A lone tryptophan sits at one edge of a mostly helical site on the co-chaperone DjlA N-terminal domain-containing protein from a Planctomycetaceae bacterium. Near it, valine and isoleucine side chains offer a greasy surface bordered by charged residues. The starting design, a 65-residue minibinder, covered this site with two helices and a trailing loop.

Target sequence: MDKQQTVDYLVNIYAVIAADGEVERSETRVFEVIAREIGAGFFERKKAIEAYKESQATATLTGRWSEKVRNLEDMLFAAYCSGSLAPDEKEIIVTQARVLGIEKEQLTVIKTEAKQRFDALR

Starting binder: EEEEEREERKLRKFLSLLSLIIYYIFRDSGGDAEEAAESFLKFVRILVEVLASEDYEYDEDVLAD

Predicted starting complex, target first:
Amino acid sequence: MDKQQTVDYLVNIYAVIAADGEVERSETRVFEVIAREIGAGFFERKKAIEAYKESQATATLTGRWSEKVRNLEDMLFAAYCSGSLAPDEKEIIVTQARVLGIEKEQLTVIKTEAKQRFDALR
Amino acid sequence: EEEEEREERKLRKFLSLLSLIIYYIFRDSGGDAEEAAESFLKFVRILVEVLASEDYEYDEDVLAD
Repeated sequence: MDKQQTVDYLVNIYAVIAADGEVERSETRVFEVIAREIGAGFFERKKAIEAYKESQATATLTGRWSEKVRNLEDMLFAAYCSGSLAPDEKEIIVTQARVLGIEKEQLTVIKTEAKQRFDALR
Repeated sequence: EEEEEREERKLRKFLSLLSLIIYYIFRDSGGDAEEAAESFLKFVRILVEVLASEDYEYDEDVLAD
């Protein structure tokens, strides 16, 4: 991914983390873990947070199908790490799946994978 | 004719879902056959549900427990 795609990716993660308003320290750690995994530097992370705070909206992620799949997987993973899937988080994730062109059956599979990742942490 | 269209949509949904499952199997297993088989078994229930399901609206129920 280029730098703008990386920023857009992280905007979507932060949107889930910030869905209930206040961002906890544990949620900030999840954001930073995901950012590190995709190779995002300090500036991409800061820019994503600033962009979300300004727009209060998810970003349209351009790129490969696999990057869109991974973005949704990481959004679900972040939601699980913050607790159960809250209604606000579900709405954000379902809306983003529609924007990314991910079908509902595919989203169910992606959810299963994210849940497995979360369960493996415990 | 309607029945043929329903069967075609069902096949497309199945193939789309299978493509995603194959992607995850390869990603997660690293090419190990026993891990790939275990990974596939975890998705079997979703495949069965797709084969049994009627068309329903894309909504928040897709993320229900």

All structures and outcomes here were predicted by a model, and none was measured in an experiment. Each trial made replacements in the incumbent, the best binder up to that point, and was judged against it.

## Trial 1: D55 and Y56

The replacements D55->L and Y56->F left the modelled interaction about the same. Neither loop position touched the target steadily, before or after, so the greasier side chains apparently found nothing to settle against. The starting design remained the incumbent.

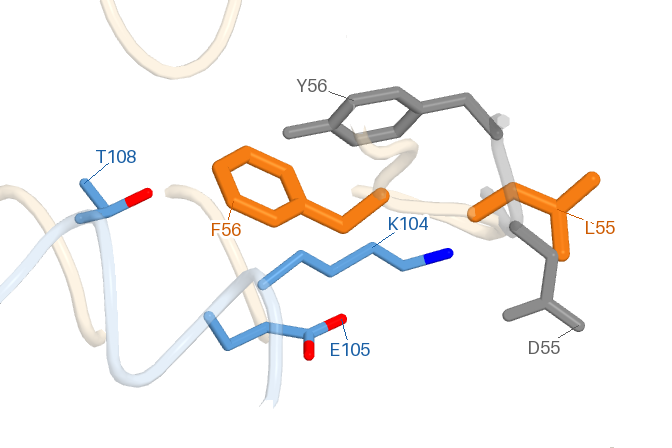
D55->L and Y56->F near the target's K104, E105 and T108, with the old binder overlaid on the new pose, old side chains gray, new ones orange and target residues blue. The close-ups each come from a single predicted structure, whose polar contacts are dashed; the discussion ignores those that don't recur across predictions.

## Trial 2: F43 and V50

F43->Y and V50->I, both in the second helix, brought a predicted gain and were kept. F43 had rested on the target's V109 and T112, whereas tyrosine, with its added hydroxyl, hydrogen-bonded to E113. The larger I50 kept valine's contact with the target's E105 and also reached T108. Either could have contributed, as could a new salt bridge from the binder's D55 to the target's K104.

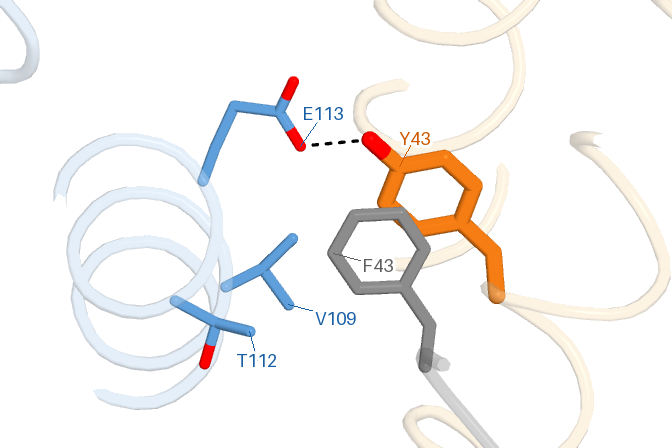
F43->Y beside the target's V109, T112 and E113.

## Trial 3: L20 and E60

With L20->I and E60->T, the design was predicted to bind better and became the incumbent. In the first helix, isoleucine met the same target residues as leucine: W65, V69, Q106, V109 and I110. In the loop, threonine stayed against the target's K90 and E91 but removed a negative charge beside E91. Less repulsion is a plausible explanation, though a better fit at position 20 is also possible.

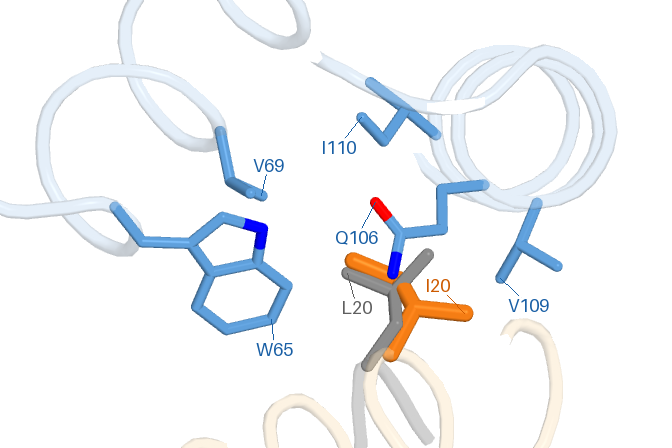
L20->I among the target's W65, V69, Q106, V109 and I110.

## Trial 4: S19 and V62

S19->E and V62->A were expected to help, and both were carried forward. S19 had only grazed the target's W65 and Q106; the longer glutamate lay against the tryptophan and hydrogen-bonded to Q106. Position 62 traded packing on the target's L107 for a backbone hydrogen bond to T108, perhaps because a smaller side chain let the loop settle differently.

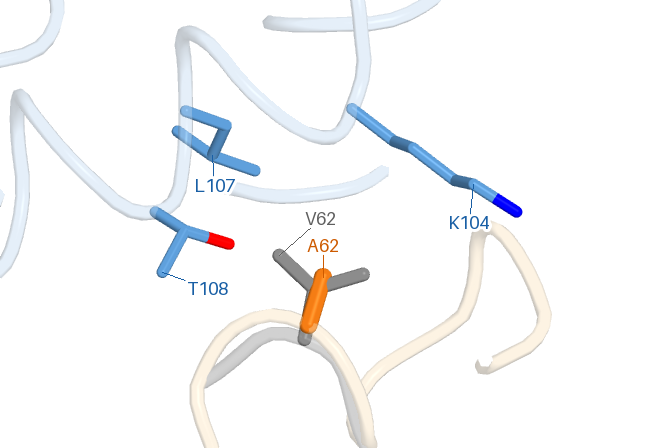
V62->A near the target's K104, L107 and T108.

## Trial 5: L15 and Y56

Pairing L15->R with Y56->D gave a predicted loss, so the incumbent stayed. Position 15 had no steady contact in either form. By now, however, the binder's Y56 lay against the target's K104, made a backbone hydrogen bond to it, and hydrogen-bonded to T108. Aspartate only brushed K104. An opposite charge seemed a poor substitute for a ring resting along the lysine.

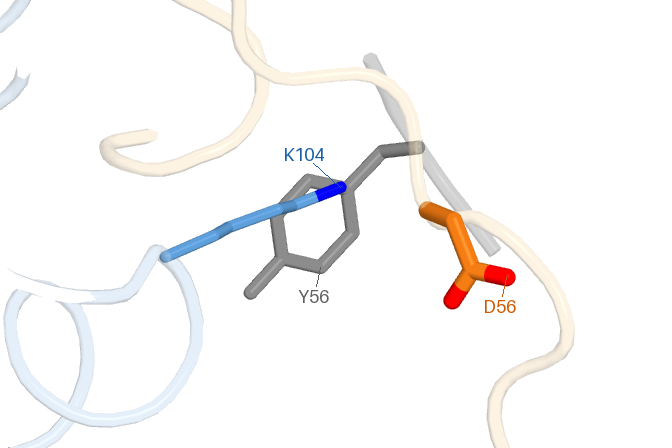
Y56->D beside the target's K104, with the old binder overlaid on the new pose.

## Trial 6: I46 and Y56

The modelled interaction became much weaker with I46->V and Y56->D, and both were dropped. In the second helix, I46 had leaned on the target's T112, which the shorter valine hardly reached. D56 again gave up tyrosine's hold on the target's K104 and T108, and the binder's A62 lost its bond to T108. Loosening helix and loop together may explain the size of the loss.

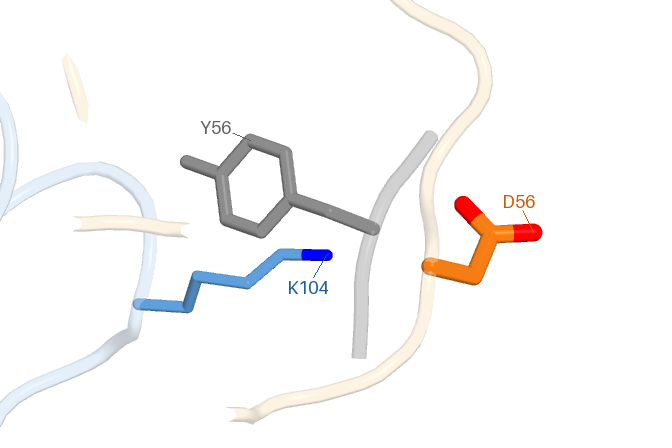
Y56->D next to the target's K104, with the old binder superimposed on the new pose.

## Trial 7: I20 and Y23

I20->Y and Y23->F were expected to hurt badly and were not kept. F23 preserved tyrosine's contacts with the target's W65, S66 and V69. Y20 even added hydrogen bonds to the target's W65 and Q106, but the binder's S16 and E19 each lost a bond to Q106. The bulky ring may have crowded a space suited to isoleucine, although it was never tried alone.

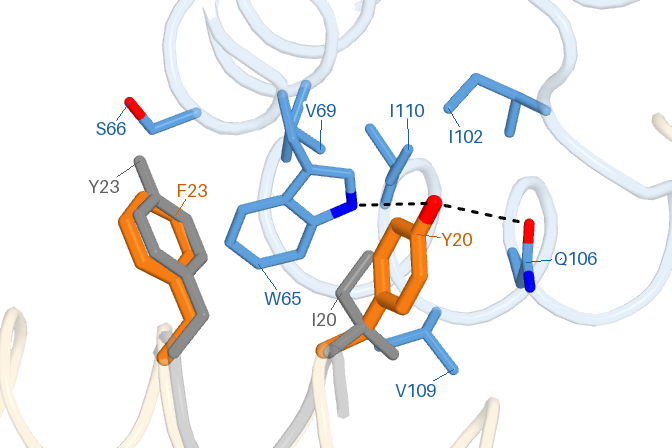
I20->Y and Y23->F among the target's W65, S66, V69, Q106, V109 and I110.

## Trial 8: Y24 and D59

A large predicted loss followed Y24->A and D59->V, leaving the incumbent in place. The variant could not be positioned reliably on the target, so its contacts are unknown. The binder's Y24 had hydrogen-bonded to the target's E73 and packed against V109 and E113, while D59 scarcely met the target's V94. That makes removal of the tyrosine the likelier cause.

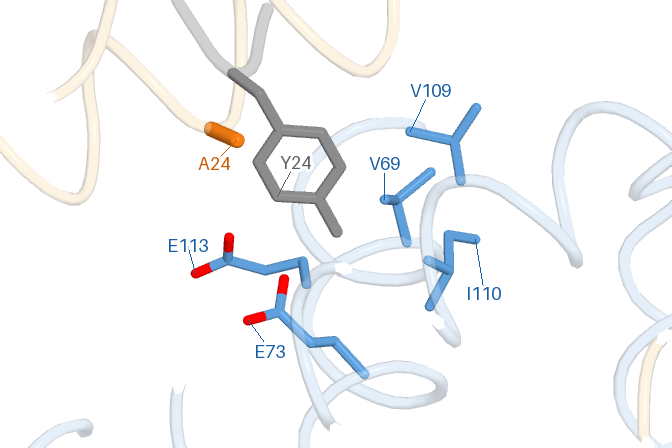
Y24->A with the target's V69, E73, V109, I110 and E113.

## Trial 9: S16, D28 and Y56

The variant carrying S16->A, D28->L and Y56->D was expected to be a far weaker binder and was discarded. A16 gave up serine's side-chain hydrogen bond to the target's Q106 but kept the backbone one, and packed on E103 and Q106. L28 removed a negative charge near the target's E113, yet the binder's R27 lost its salt bridge there. D56 had no steady contact at all, making it a recurring suspect.

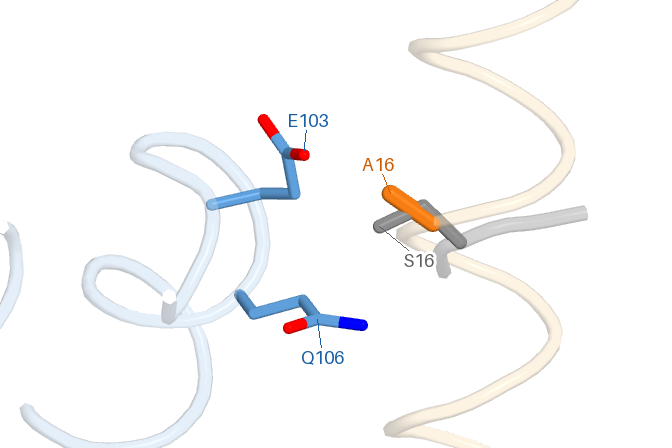
S16->A beside the target's E103 and Q106.

## Trial 10: E2, S16 and I22

Together, E2->S, S16->A and I22->G strengthened the modelled interaction, producing a new incumbent. Positions 2 and 22 had no steady target contacts before or after. A16 again nestled against the target's E103 and Q106 with its backbone hydrogen bond intact. Alanine suits a helix and a snug space, but the gain cannot be assigned to it alone. It was evidently tolerable, which points to its partners as the trouble in trial 9.

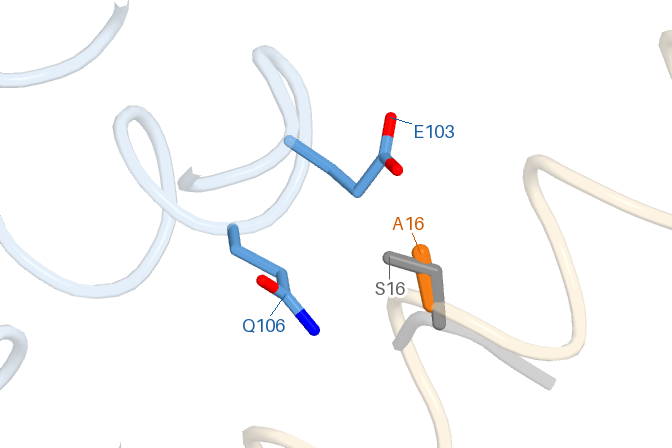
S16->A with the target's E103 and Q106.

## Trial 11: D28 and E35

D28->L and E35->K made no appreciable difference to predicted binding and were not adopted. Position 35 stayed clear of the target. Leucine removed the like-charge pairing with the target's E113, but the binder's R27 again lost its salt bridge to that glutamate, so the effects may have cancelled. This further implicated Y56->D in trial 9.

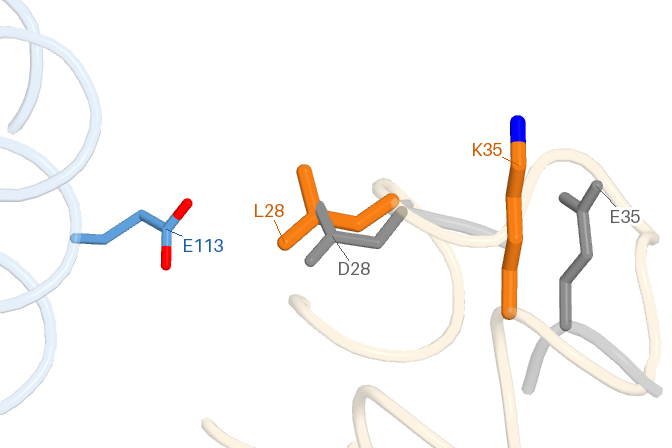
D28->L and E35->K, shown with the target's E113.

## Trial 12: I20 and Y24

With I20->A and Y24->W, the design was predicted to bind much worse, and the incumbent stood. No dependable pose emerged. Both original residues had covered the target's V109 and I110. Alanine would leave much of that greasy surface unfilled, while tryptophan is bulkier than tyrosine and lacks the hydroxyl suited to the target's E73. Either could have been responsible.

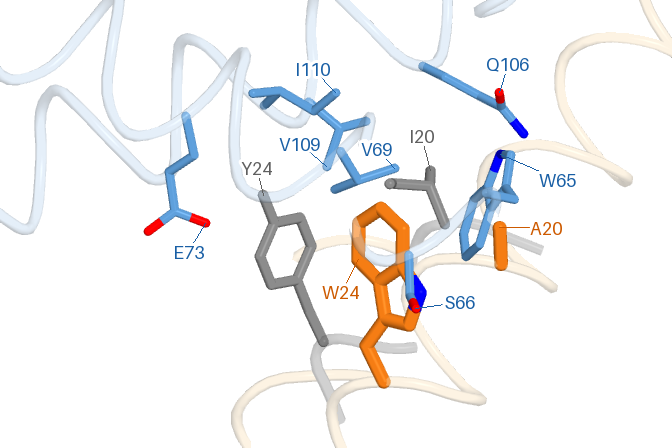
I20->A and Y24->W near the target's W65, V69, E73, V109 and I110, with the variant overlaid on the earlier design's pose.

## Trial 13: E19, Y43 and T60

E19->T, Y43->R and T60->Q were rejected after a large predicted loss. T19 still touched the target's W65 but lost the hydrogen bond to Q106. R43 formed a salt bridge with the target's E113 while the binder's R27 lost its own, suggesting that the arginines competed. Q60 let go of the target's K90 and E91. The damage may have been spread across these sites.

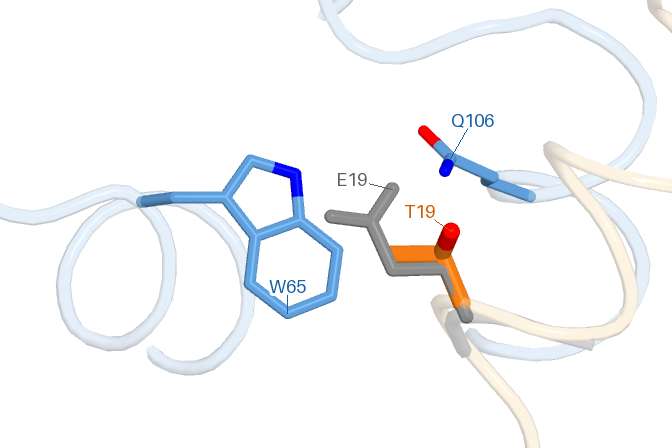
E19->T beside the target's W65 and Q106.

## Trial 14: K13 and R27

The modelled interaction weakened sharply with K13->L and R27->E, and neither was retained. The variant had no trustworthy pose. In the incumbent, K13 lay against the target's E105, and R27 formed salt bridges with E73 and E113. Both replacements removed positive charge facing acidic residues, and a glutamate at 27 would probably turn attraction into repulsion.

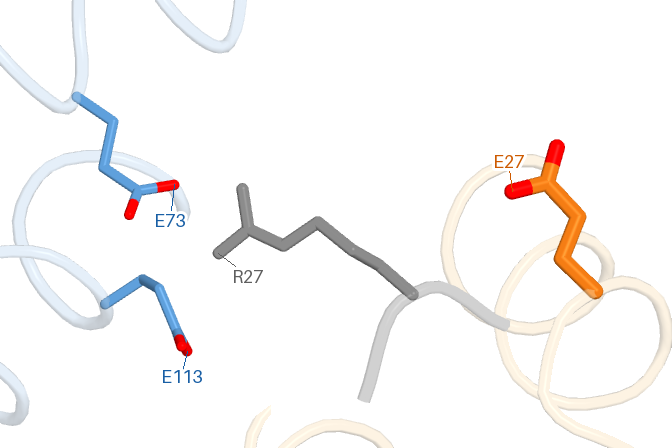
R27->E near the target's E73 and E113, with the variant overlaid on the earlier design's pose.

## Trial 15: L17 and I21

L17->F and I21->A were expected to hurt, so the incumbent was unchanged. L17 had touched the target's E105, whereas phenylalanine lay on V109. Position 21 had no steady contact either way. The binder also lost the R27 salt bridge to the target's E113 and the I50 contact with T108, hinting that the altered side-chain sizes shifted its helices.

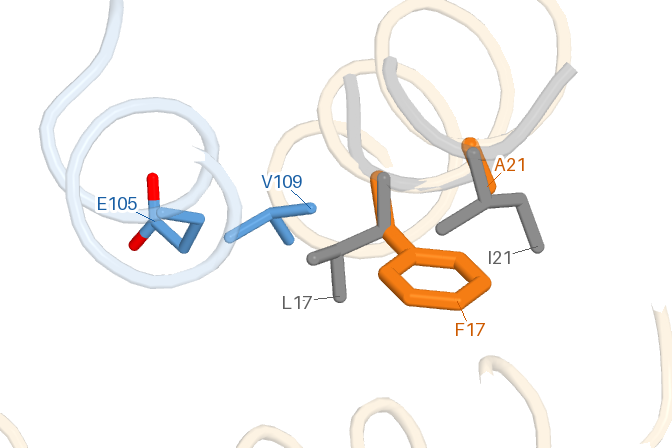
L17->F and I21->A near the target's E105 and V109.

## Trial 16: L15, Y24 and Y56

Combining L15->R, Y24->L and Y56->D gave a design expected to be a much weaker binder, and it was set aside. R15 and D56 made no steady target contacts. L24 touched only the target's E113, abandoning tyrosine's hydrogen bond to E73 and its packing on V109 and I110. The other two replacements had brought a smaller predicted loss in trial 5, suggesting an added cost from leucine, though the incumbent had since changed.

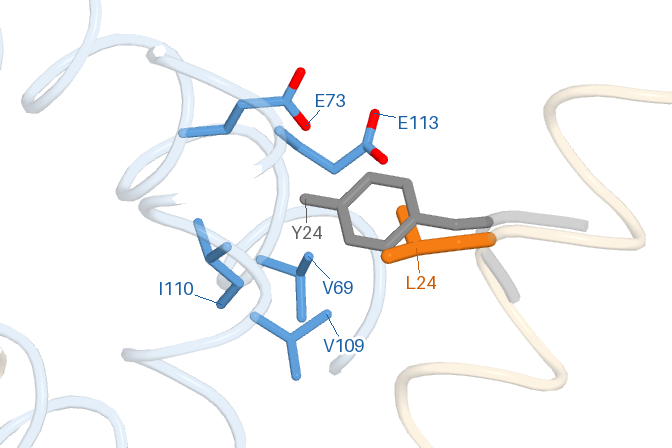
Y24->L with the target's V69, E73, V109, I110 and E113.

## Trial 17: D61 and A64

Predicted binding held roughly level with D61->S and A64->D, and the incumbent stayed. Position 61 had no steady contact in either form. D64 kept the backbone hydrogen bond to the target's K111 and added a salt bridge to K90, but the binder's A62 lost its bond to T108. Exposed salt bridges on a flexible tail often add little, which may apply here.

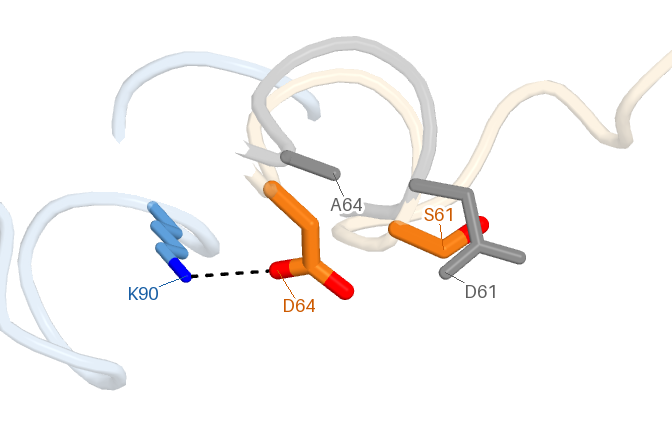
D61->S and A64->D, shown with the target's K90.

## Trial 18: I46, Y56 and D59

I46->V, Y56->D and D59->G produced a large predicted loss and were not carried forward. V46 still met the target's T112, and G59, like aspartate, only skimmed V94. D56 surrendered tyrosine's contacts and placed a negative charge near the target's E105, while the binder's D55 lost its salt bridge to K104. Once more, the loop around position 56 looked the likeliest source.

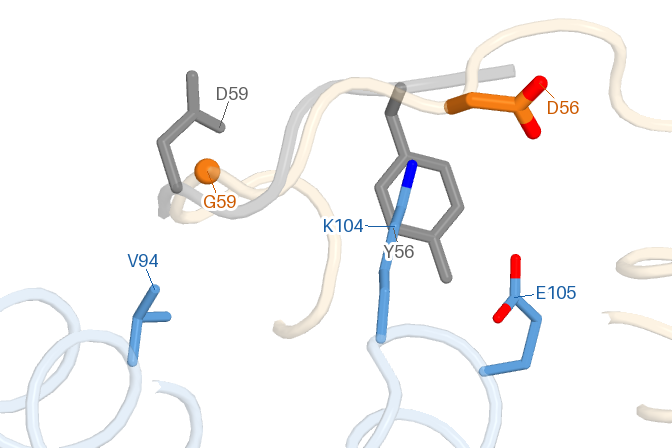
Y56->D and D59->G near the target's V94, K104 and E105, with the old binder overlaid on the new pose.

## What this target wants

The best design came from trial 10. It had a confidently modelled interface and was predicted to bind far better than the start, carrying E2->S, S16->A, S19->E, L20->I, I22->G, F43->Y, V50->I, E60->T and V62->A.

Final binder: ESEEEREERKLRKFLALLEIIGYYIFRDSGGDAEEAAESFLKYVRILVEILASEDYEYDTDALAD

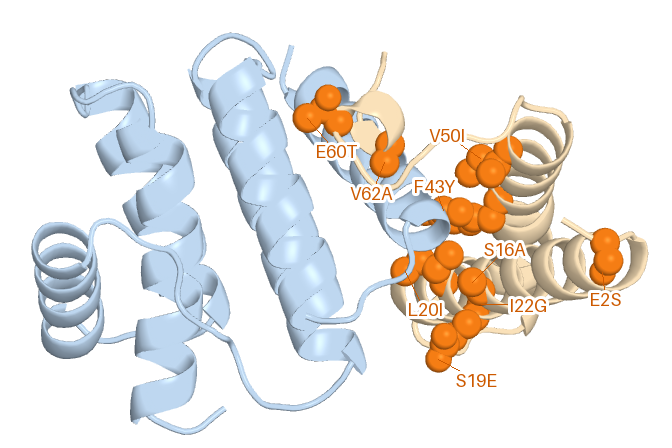
The final complex, with the target pale blue, the binder pale orange and side chains that differ from the start as orange spheres.

Because replacements came in groups, the preferences at single positions are inferences. On the binder's first helix, the predictions favor a medium-sized aliphatic residue at 20, filling the patch between the target's W65, V69, V109 and I110. They favor tyrosine at 24 for both packing and a hydrogen bond to the target's E73, and arginine at 27 facing E73 and E113. A small residue at 16 and glutamate at 19 suit the target's Q106.

On the second helix, they favor Y43 bonding to the target's E113, with I46 and I50 resting on T112 and T108. In the binder's loop, they favor Y56 along the target's K104, uncharged T60 beside E91, and a small residue at 62. The binder's Y58 and L63 also packed extensively, but were never varied.

The predictions argue against aspartate at binder position 56, a negative charge at 27, and large changes in size at 20 or 24. They also give little reason to chase a new hydrogen bond or salt bridge that displaces an existing one.